# Fitting a minibinder to a GTE12-like transcription factor from Vigna unguiculata

The binder covers a mostly helical patch of the GTE12-like protein, where methionines, a tryptophan and a cysteine lie among arginines and lysines, with loop residues at the edges.

Target sequence: MSQKEWKKREKKRKVEDATRMDNCKRMQCWMMMKRLMVGRYAWVFKKNDLNKKIMSLRDIELKLKRLEYSKVDDFADDMRKVFSYPLGYPSKSEVHRIAREISQSFEFKWKTTKNKWILEKQNL

Starting binder, 94 residues: STKEEKEKAYFAKMQKKFEKFEKELKKEDADSPELADLRNEAIELASVVAFIASYLISPTSTKKQKKILKKKFKKQSKKFYKVAAAFYALKAAS

Co-folded model of the target and the binder:
């Protein structure tokens, strides 16, 4: 195994360790989810049909309480599922515009937060 | 230990206290966007504080994690009292 291959494997292992869910990271995920659940745009994410397969913010809340996220990105994937419903509205609609802004804000916050977790692990 | 038992009892009390704050704030009328924003922020903060307290009771947190969570508990609870006070002051003035 070359030195380059060894370094790539070690970096991947460190990222996996740094992004494993724990109670501190779960608290940060809770804050991100709860802000949307109780915020002024919560109505954008309410389900208006009978399809129970659509991921809701309440579903994410329950999974956080039940410790059902082993990796932090599993939480982010569920948030993206929640966003996907209003992003399916017509692109010129108010619902779609708000959902796009919230999704973009979430992705920026998520990237920043993950980078802090990875950097904290490498420096500790 | 007795110290650990006292700490666990304190955070169990705090979890119940902030769950009650959240429940009572949800009952408050907020007739303006400004009042609604303050109430919603207070609800969010109470929820976060209660959630942190539950992990400070739990054996699933490491010693290092508990130290971080205690810092966050103090910061978020202080902010909760500020925001809740602002809500009630604005409501009384309107």
């Amino acid at each position: 195994m070359s030195q380059k291959e060894w370094k790539k494997r070690e970096k991947k292992r460190k990222v996996e360790d740094a992004t494993r869910m724990d109670n501190c990271k779960r608290m940060q995920c809770w804050m991100m989810m709860k802000r949307l659940m109780v915020g002024r745009y919560a109505w954008v994410f309410k389900k208006n049909d009978l399809n129970k397969k659509i991921m809701s913010l309440r579903d994410i809340e329950l999974k956080l309480k039940r410790l059902e996220y082993s990796k932090v990105d599993d939480f982010a994937d569920d948030m993206r599922k929640v966003f996907s419903y209003p992003l399916g509205y017509p692109s010129k609609s108010e619902v779609h515009r708000i959902a796009r802004e919230i999704s973009q804000s979430f992705e920026f916050k998520w990237k920043t937060t993950k980078n802090k977790w990875i950097l904290e692990k490498q420096n500790l | 230990s007795t110290k650990e038992e006292k700490e666990k009892a304190y955070f169990a009390k705090m979890q119940k206290k902030f769950e009650k704050f959240e429940k009572e704030l949800k009952k408050e009328d907020a007739d303006s966007p400004e009042l609604a924003d303050l109430r919603n922020e207070a609800i969010e903060l109470a929820s976060v504080v209660a959630f942190i307290a539950s992990y400070l009771i739990s054996p699933t947190s490491t010693k290092k994690q508990k130290k971080i969570l205690k810092k966050k508990f103090k910061k978020q609870s202080k902010k909760f009292y500020k925001v809740a006070a602002a809500f009630y002051a604005l409501k009384a003035a309107s």

The binder's second helix runs along target Met27, Trp30, Met31, Lys34 and Arg35 to the loop holding Val38 and Arg40. The binder loop after that helix meets target Asn23, and the third helix rests on target Cys24, Met27 and Met31.

All structures here are computed, so every effect on binding is a prediction rather than a measurement. Each step places one or more binder mutations in the template, the best design so far.

## Step 1: D37E

Here D37E is examined, and predicted binding is unaffected. Binder Asp37, in the second helix, forms a salt bridge with target Arg40. The longer glutamate keeps the charge but only grazes that arginine, which suggests the bridge contributes little. The template keeps Asp37.

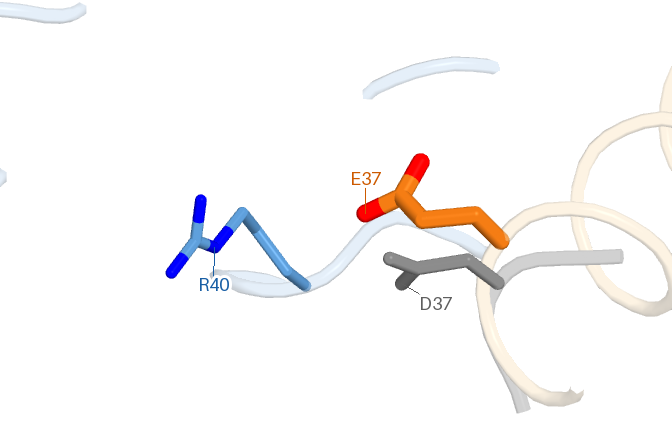
D37E beside target Arg40, with the old side chain in gray, the new one in orange and the target residue in blue. These views use one predicted model apiece and draw its polar contacts as dashes; only those that persist from model to model count as bonds in the text.

## Step 2: K74V

Against the template, K74V is predicted to leave binding unchanged. Neither lysine nor valine at this third-helix position makes lasting contact with the target, so the lost charge has no partner to miss. Lys74 stays.

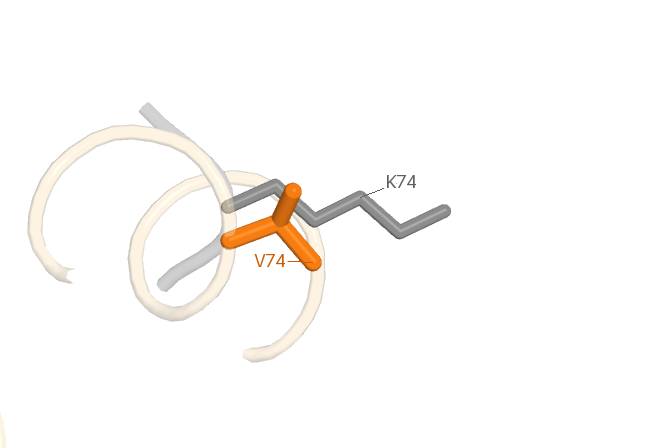
K74V, with no target residue near enough to draw.

## Step 3: K3E

When K3E is introduced, modelled binding remains essentially the same. This reverses a charge in the binder's first helix, but neither side chain engages the target consistently. The mutation is dropped.

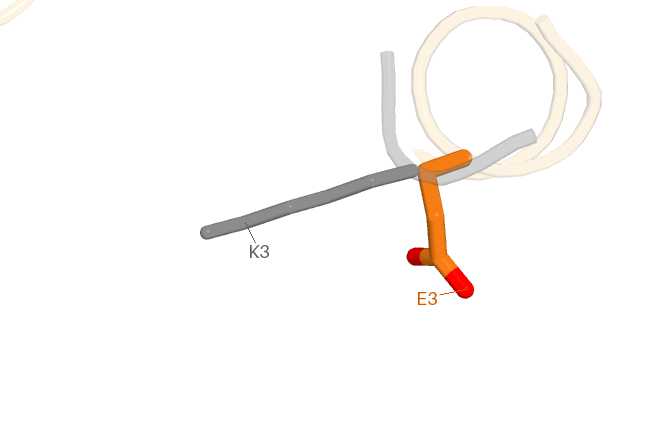
K3E, with no target residue close enough to appear.

## Step 4: N40Q+I52F

For N40Q+I52F, predicted affinity declines steeply from the template. In the second helix, binder Asn40 lies against target Val38 and hydrogen-bonds to its backbone, while Ile52 touches target Met27. The mutant cannot be placed reliably on the target. A longer amide may miss the backbone, or a rigid ring may crowd the methionine, but the effects cannot be separated. Neither is kept.

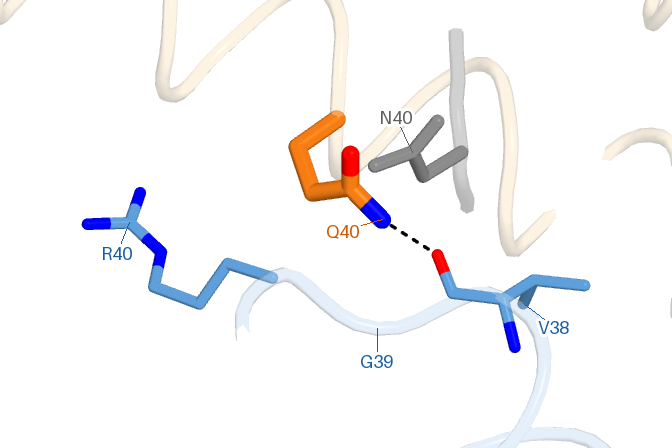
N40Q beside target Val38, Gly39 and Arg40.

## Step 5: I68G

There is reason to expect that I68G makes binding much weaker. Binder Ile68 covers target Cys24 from the third helix, and with glycine no dependable bound arrangement emerges. Glycine removes the nonpolar side chain and tends to destabilize helices, either of which could explain the loss. Ile68 remains.

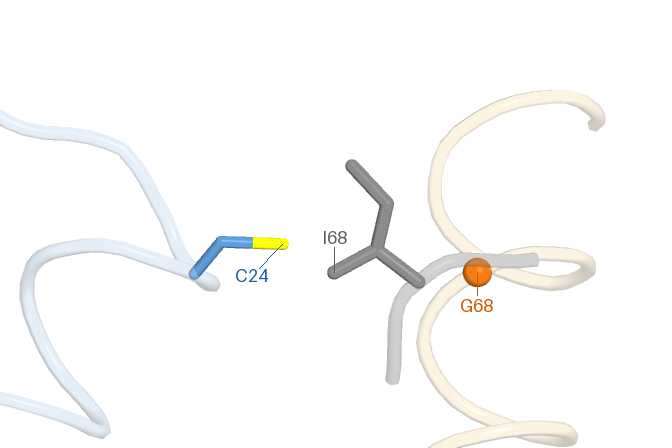
I68G beside target Cys24.

## Step 6: F51E+K72Y

Next comes F51E+K72Y, which sharply diminishes predicted binding. Binder Phe51 nestles against target Arg26, Met27 and Trp30, and Lys72 stretches across target Met27 and Met31. The mutant's position on the target is too uncertain to assign contacts. Putting a carboxylate in this largely nonpolar site is plausibly costly, though the bulky tyrosine could also be responsible. Both are discarded.

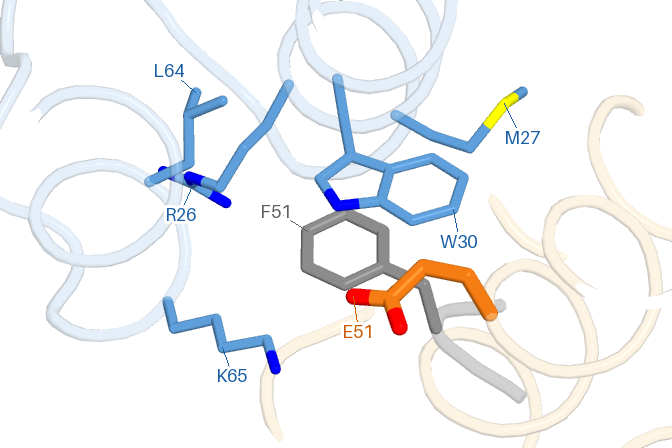
F51E with target Arg26, Met27, Trp30, Leu64 and Lys65.

## Step 7: E44Y

Compared with the template, E44Y is predicted to give a better binder. Glu44, in the second helix, lies against target Arg35 and forms a salt bridge with it. Tyrosine spreads across target Met31, Lys34 and Arg35, whose long side chains offer nonpolar surface to a ring.

Binder Glu41 takes over the salt bridge, and Ser47 gains a backbone hydrogen bond to target Trp30, while Asn40 loses its bond to target Val38. The gain may reflect this whole rearrangement as much as the ring itself. E44Y enters the template.

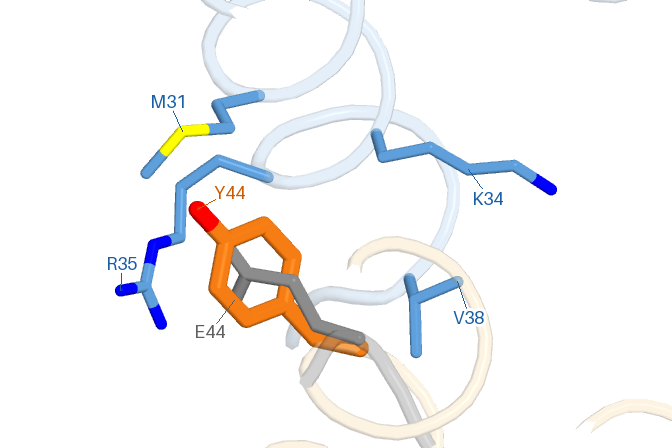
E44Y with target Met31, Lys34, Arg35 and Val38.

## Step 8: D37E+Y55L

When D37E+Y55L is introduced, predicted binding improves. Binder Glu37 again gives up the salt bridge with target Arg40. In the second helix, Tyr55 touches target Asn23, Arg26 and Leu67 and hydrogen-bonds to the Leu64 backbone, whereas leucine settles against Asn23 and Met27.

Binder Phe51 now also reaches target Leu64 and Lys65, and binder Gln65 reaches target Asp22, so the smaller leucine may let its neighbors seat more closely. Since D37E alone is neutral in the earlier template, Y55L is the likelier cause, though it is not tested alone. Both are carried forward.

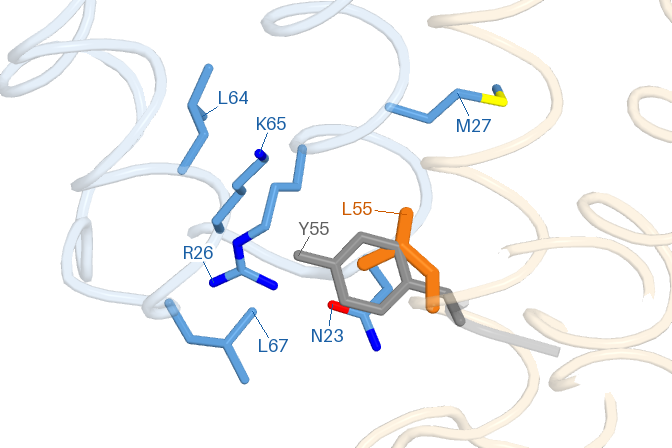
Y55L with target Asn23, Arg26, Met27, Leu64, Lys65 and Leu67.

## Step 9: S58V+Q65Y

With S58V+Q65Y, predicted affinity does not depart from the template. In the binder loop, Ser58 only brushes target Asn23 and Leu67, while valine rests on Leu67. Tyr65, in the third helix, preserves glutamine's contacts with target Asp22 and Cys24 and adds a hydrogen bond to Asp22. Binder Ser47 loses a hydrogen bond to target Trp30, perhaps offsetting these additions. Neither mutation is adopted.

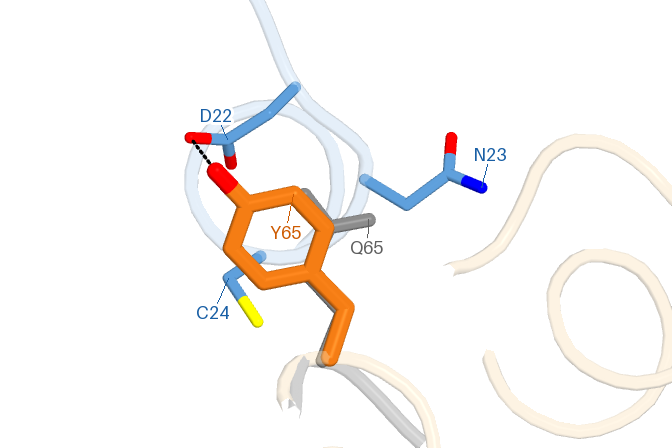
Q65Y with target Asp22, Asn23 and Cys24.

## Step 10: Y44R+I68L

Y44R+I68L is expected to make binding neither stronger nor weaker. Binder Arg44 keeps tyrosine's contacts with target Lys34 and Arg35, but leaves Met31 and brings positive charge near Arg35. Leu68 covers target Cys24 as isoleucine does. Elsewhere, binder Glu22 loses its salt bridge with target Lys34, while a repulsive pairing of binder Lys79 with Arg35 disappears, so the effects may cancel. The template stands.

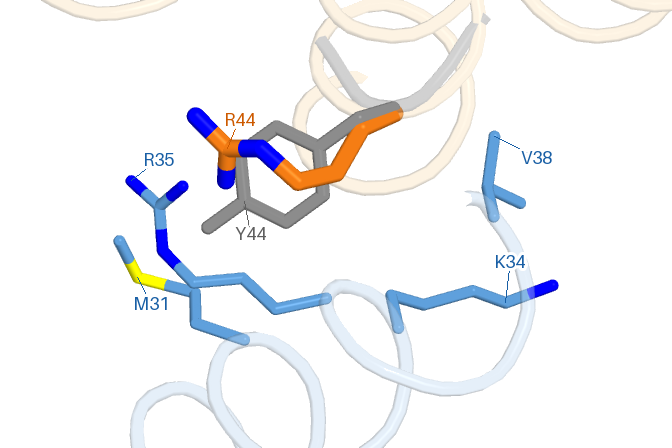
Y44R with target Met31, Lys34, Arg35 and Val38.

## Step 11: Y44W

Here Y44W is examined, and computed binding is about the same. Tryptophan covers target Met31, Lys34 and Arg35 as tyrosine does, adding a hydrogen bond to the Met31 backbone. Binder Ser47 loses contact with Lys34, and binder Lys79 is no longer close to Arg35. The site seems to accept a larger ring without rewarding it. Tyr44 stays.

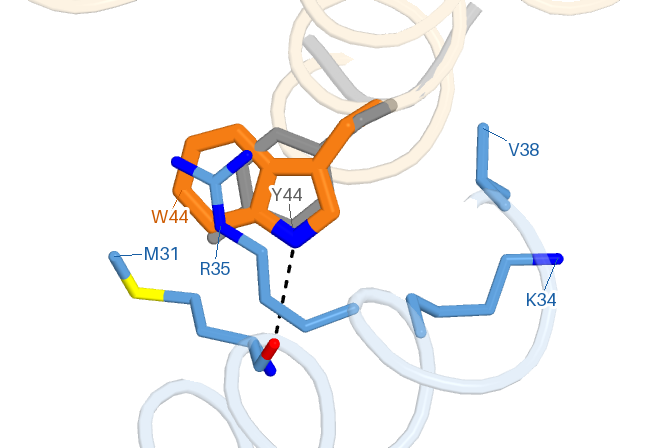
Y44W with target Met31, Lys34, Arg35 and Val38.

## Step 12: T60S

Against the template, T60S is predicted to bind equally well. Both residues offer a hydroxyl from the binder loop and hydrogen-bond to target Asn23, so threonine's methyl group appears dispensable. Thr60 is retained.

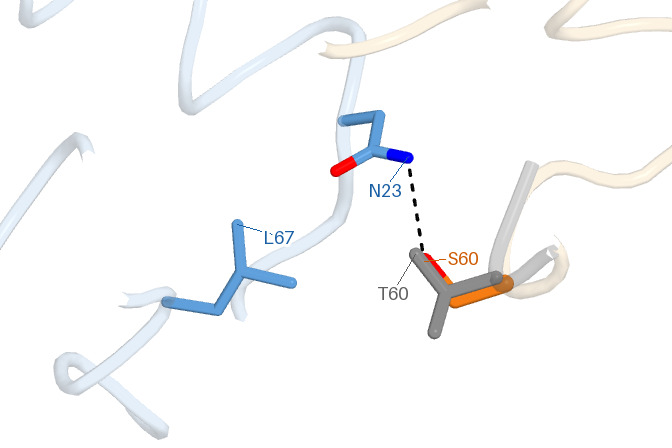
T60S with target Asn23 and Leu67.

## Step 13: Q65S

When Q65S is introduced, modelled binding is essentially unchanged. Binder Gln65 lies against target Asp22 and Cys24, whereas the short serine scarcely reaches Cys24. These contacts therefore seem to matter little. The template keeps Gln65.

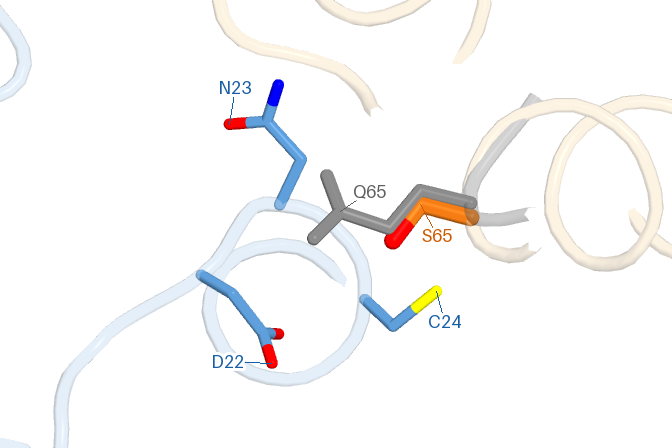
Q65S with target Asp22, Asn23 and Cys24.

## Step 14: T60S+S61T

For T60S+S61T, predicted affinity stays level with the template. The two binder loop residues trade identities, and each still hydrogen-bonds to target Asn23, presumably because the hydroxyls are preserved. The swap is set aside.

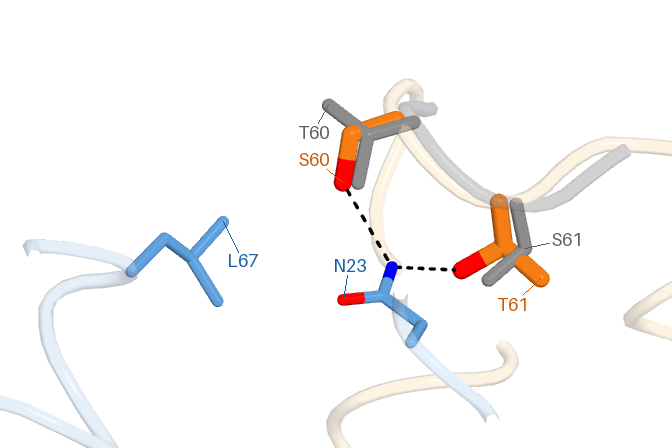
T60S+S61T with target Asn23 and Leu67.

## Step 15: Y44E+Q65N

Y44E+Q65N is expected to leave binding much as it is. Binder Glu44 gives up target Met31 and Lys34 but regains the Arg35 salt bridge, which binder Glu41 loses. The repulsion between binder Lys79 and Arg35 also goes. The shorter Asn65 keeps target Cys24 but loses Asp22.

The contacts do not explain why undoing step 7 costs nothing evident here. Tyrosine's advantage may depend on the surrounding sequence. Neither mutation is kept.

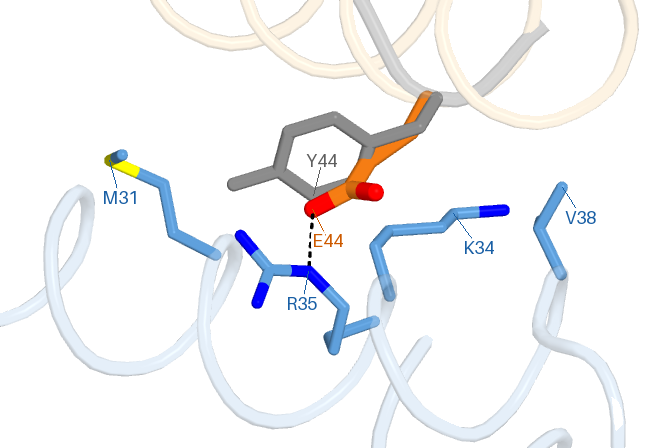
Y44E with target Met31, Lys34, Arg35 and Val38.

## Step 16: I68V

Here I68V is examined, and predicted binding is unaffected. Valine is one carbon smaller than isoleucine but still covers target Cys24, which apparently suffices. The template keeps Ile68.

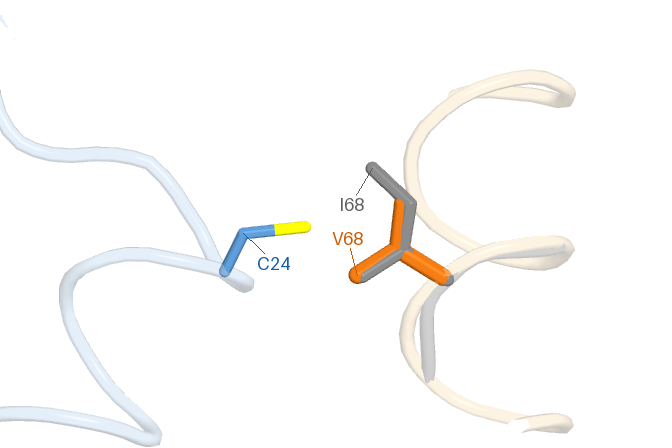
I68V beside target Cys24.

## The resulting design

The best design carries D37E+E44Y+Y55L. It is predicted to bind far better than the starting binder, and its interface is modelled with confidence.

Final binder: STKEEKEKAYFAKMQKKFEKFEKELKKEDADSPELAELRNEAIYLASVVAFIASLLISPTSTKKQKKILKKKFKKQSKKFYKVAAAFYALKAAS

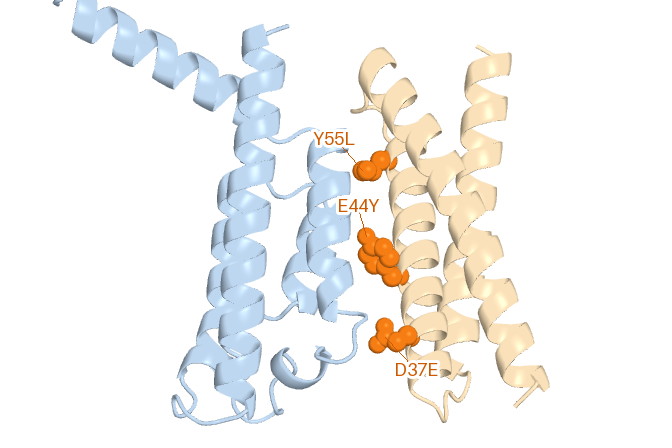
The final complex, with the target in pale blue, the binder in pale orange and side chains that differ from the start as orange spheres.

## What this target wants from a binder

The predictions favor nonpolar cover over target Cys24, Met27, Trp30 and Met31. Binder Phe51 supplies a central ring, supported by Val48, Ile52, Leu69 and the long chain of Lys72, with leucine apparently preferable to tyrosine at 55. Position 68 favors an aliphatic side chain, whether isoleucine, leucine or valine. At 44, tyrosine or tryptophan suits target Met31, Lys34 and Arg35, although arginine and glutamate are tolerated in the later paired mutations.

Around this core, hydroxyls at binder 60 and 61 meet target Asn23, and Ser47 bonds to target Trp30. Binder Glu22 and Glu41 pair with target Lys34 and Arg35, though designs lacking either bridge fare similarly. Binder positions 3, 37, 58, 65 and 74 accept the substitutions tried.

The predictions argue against glycine at 68 and against N40Q+I52F and F51E+K72Y, without showing which member of either pair does the harm.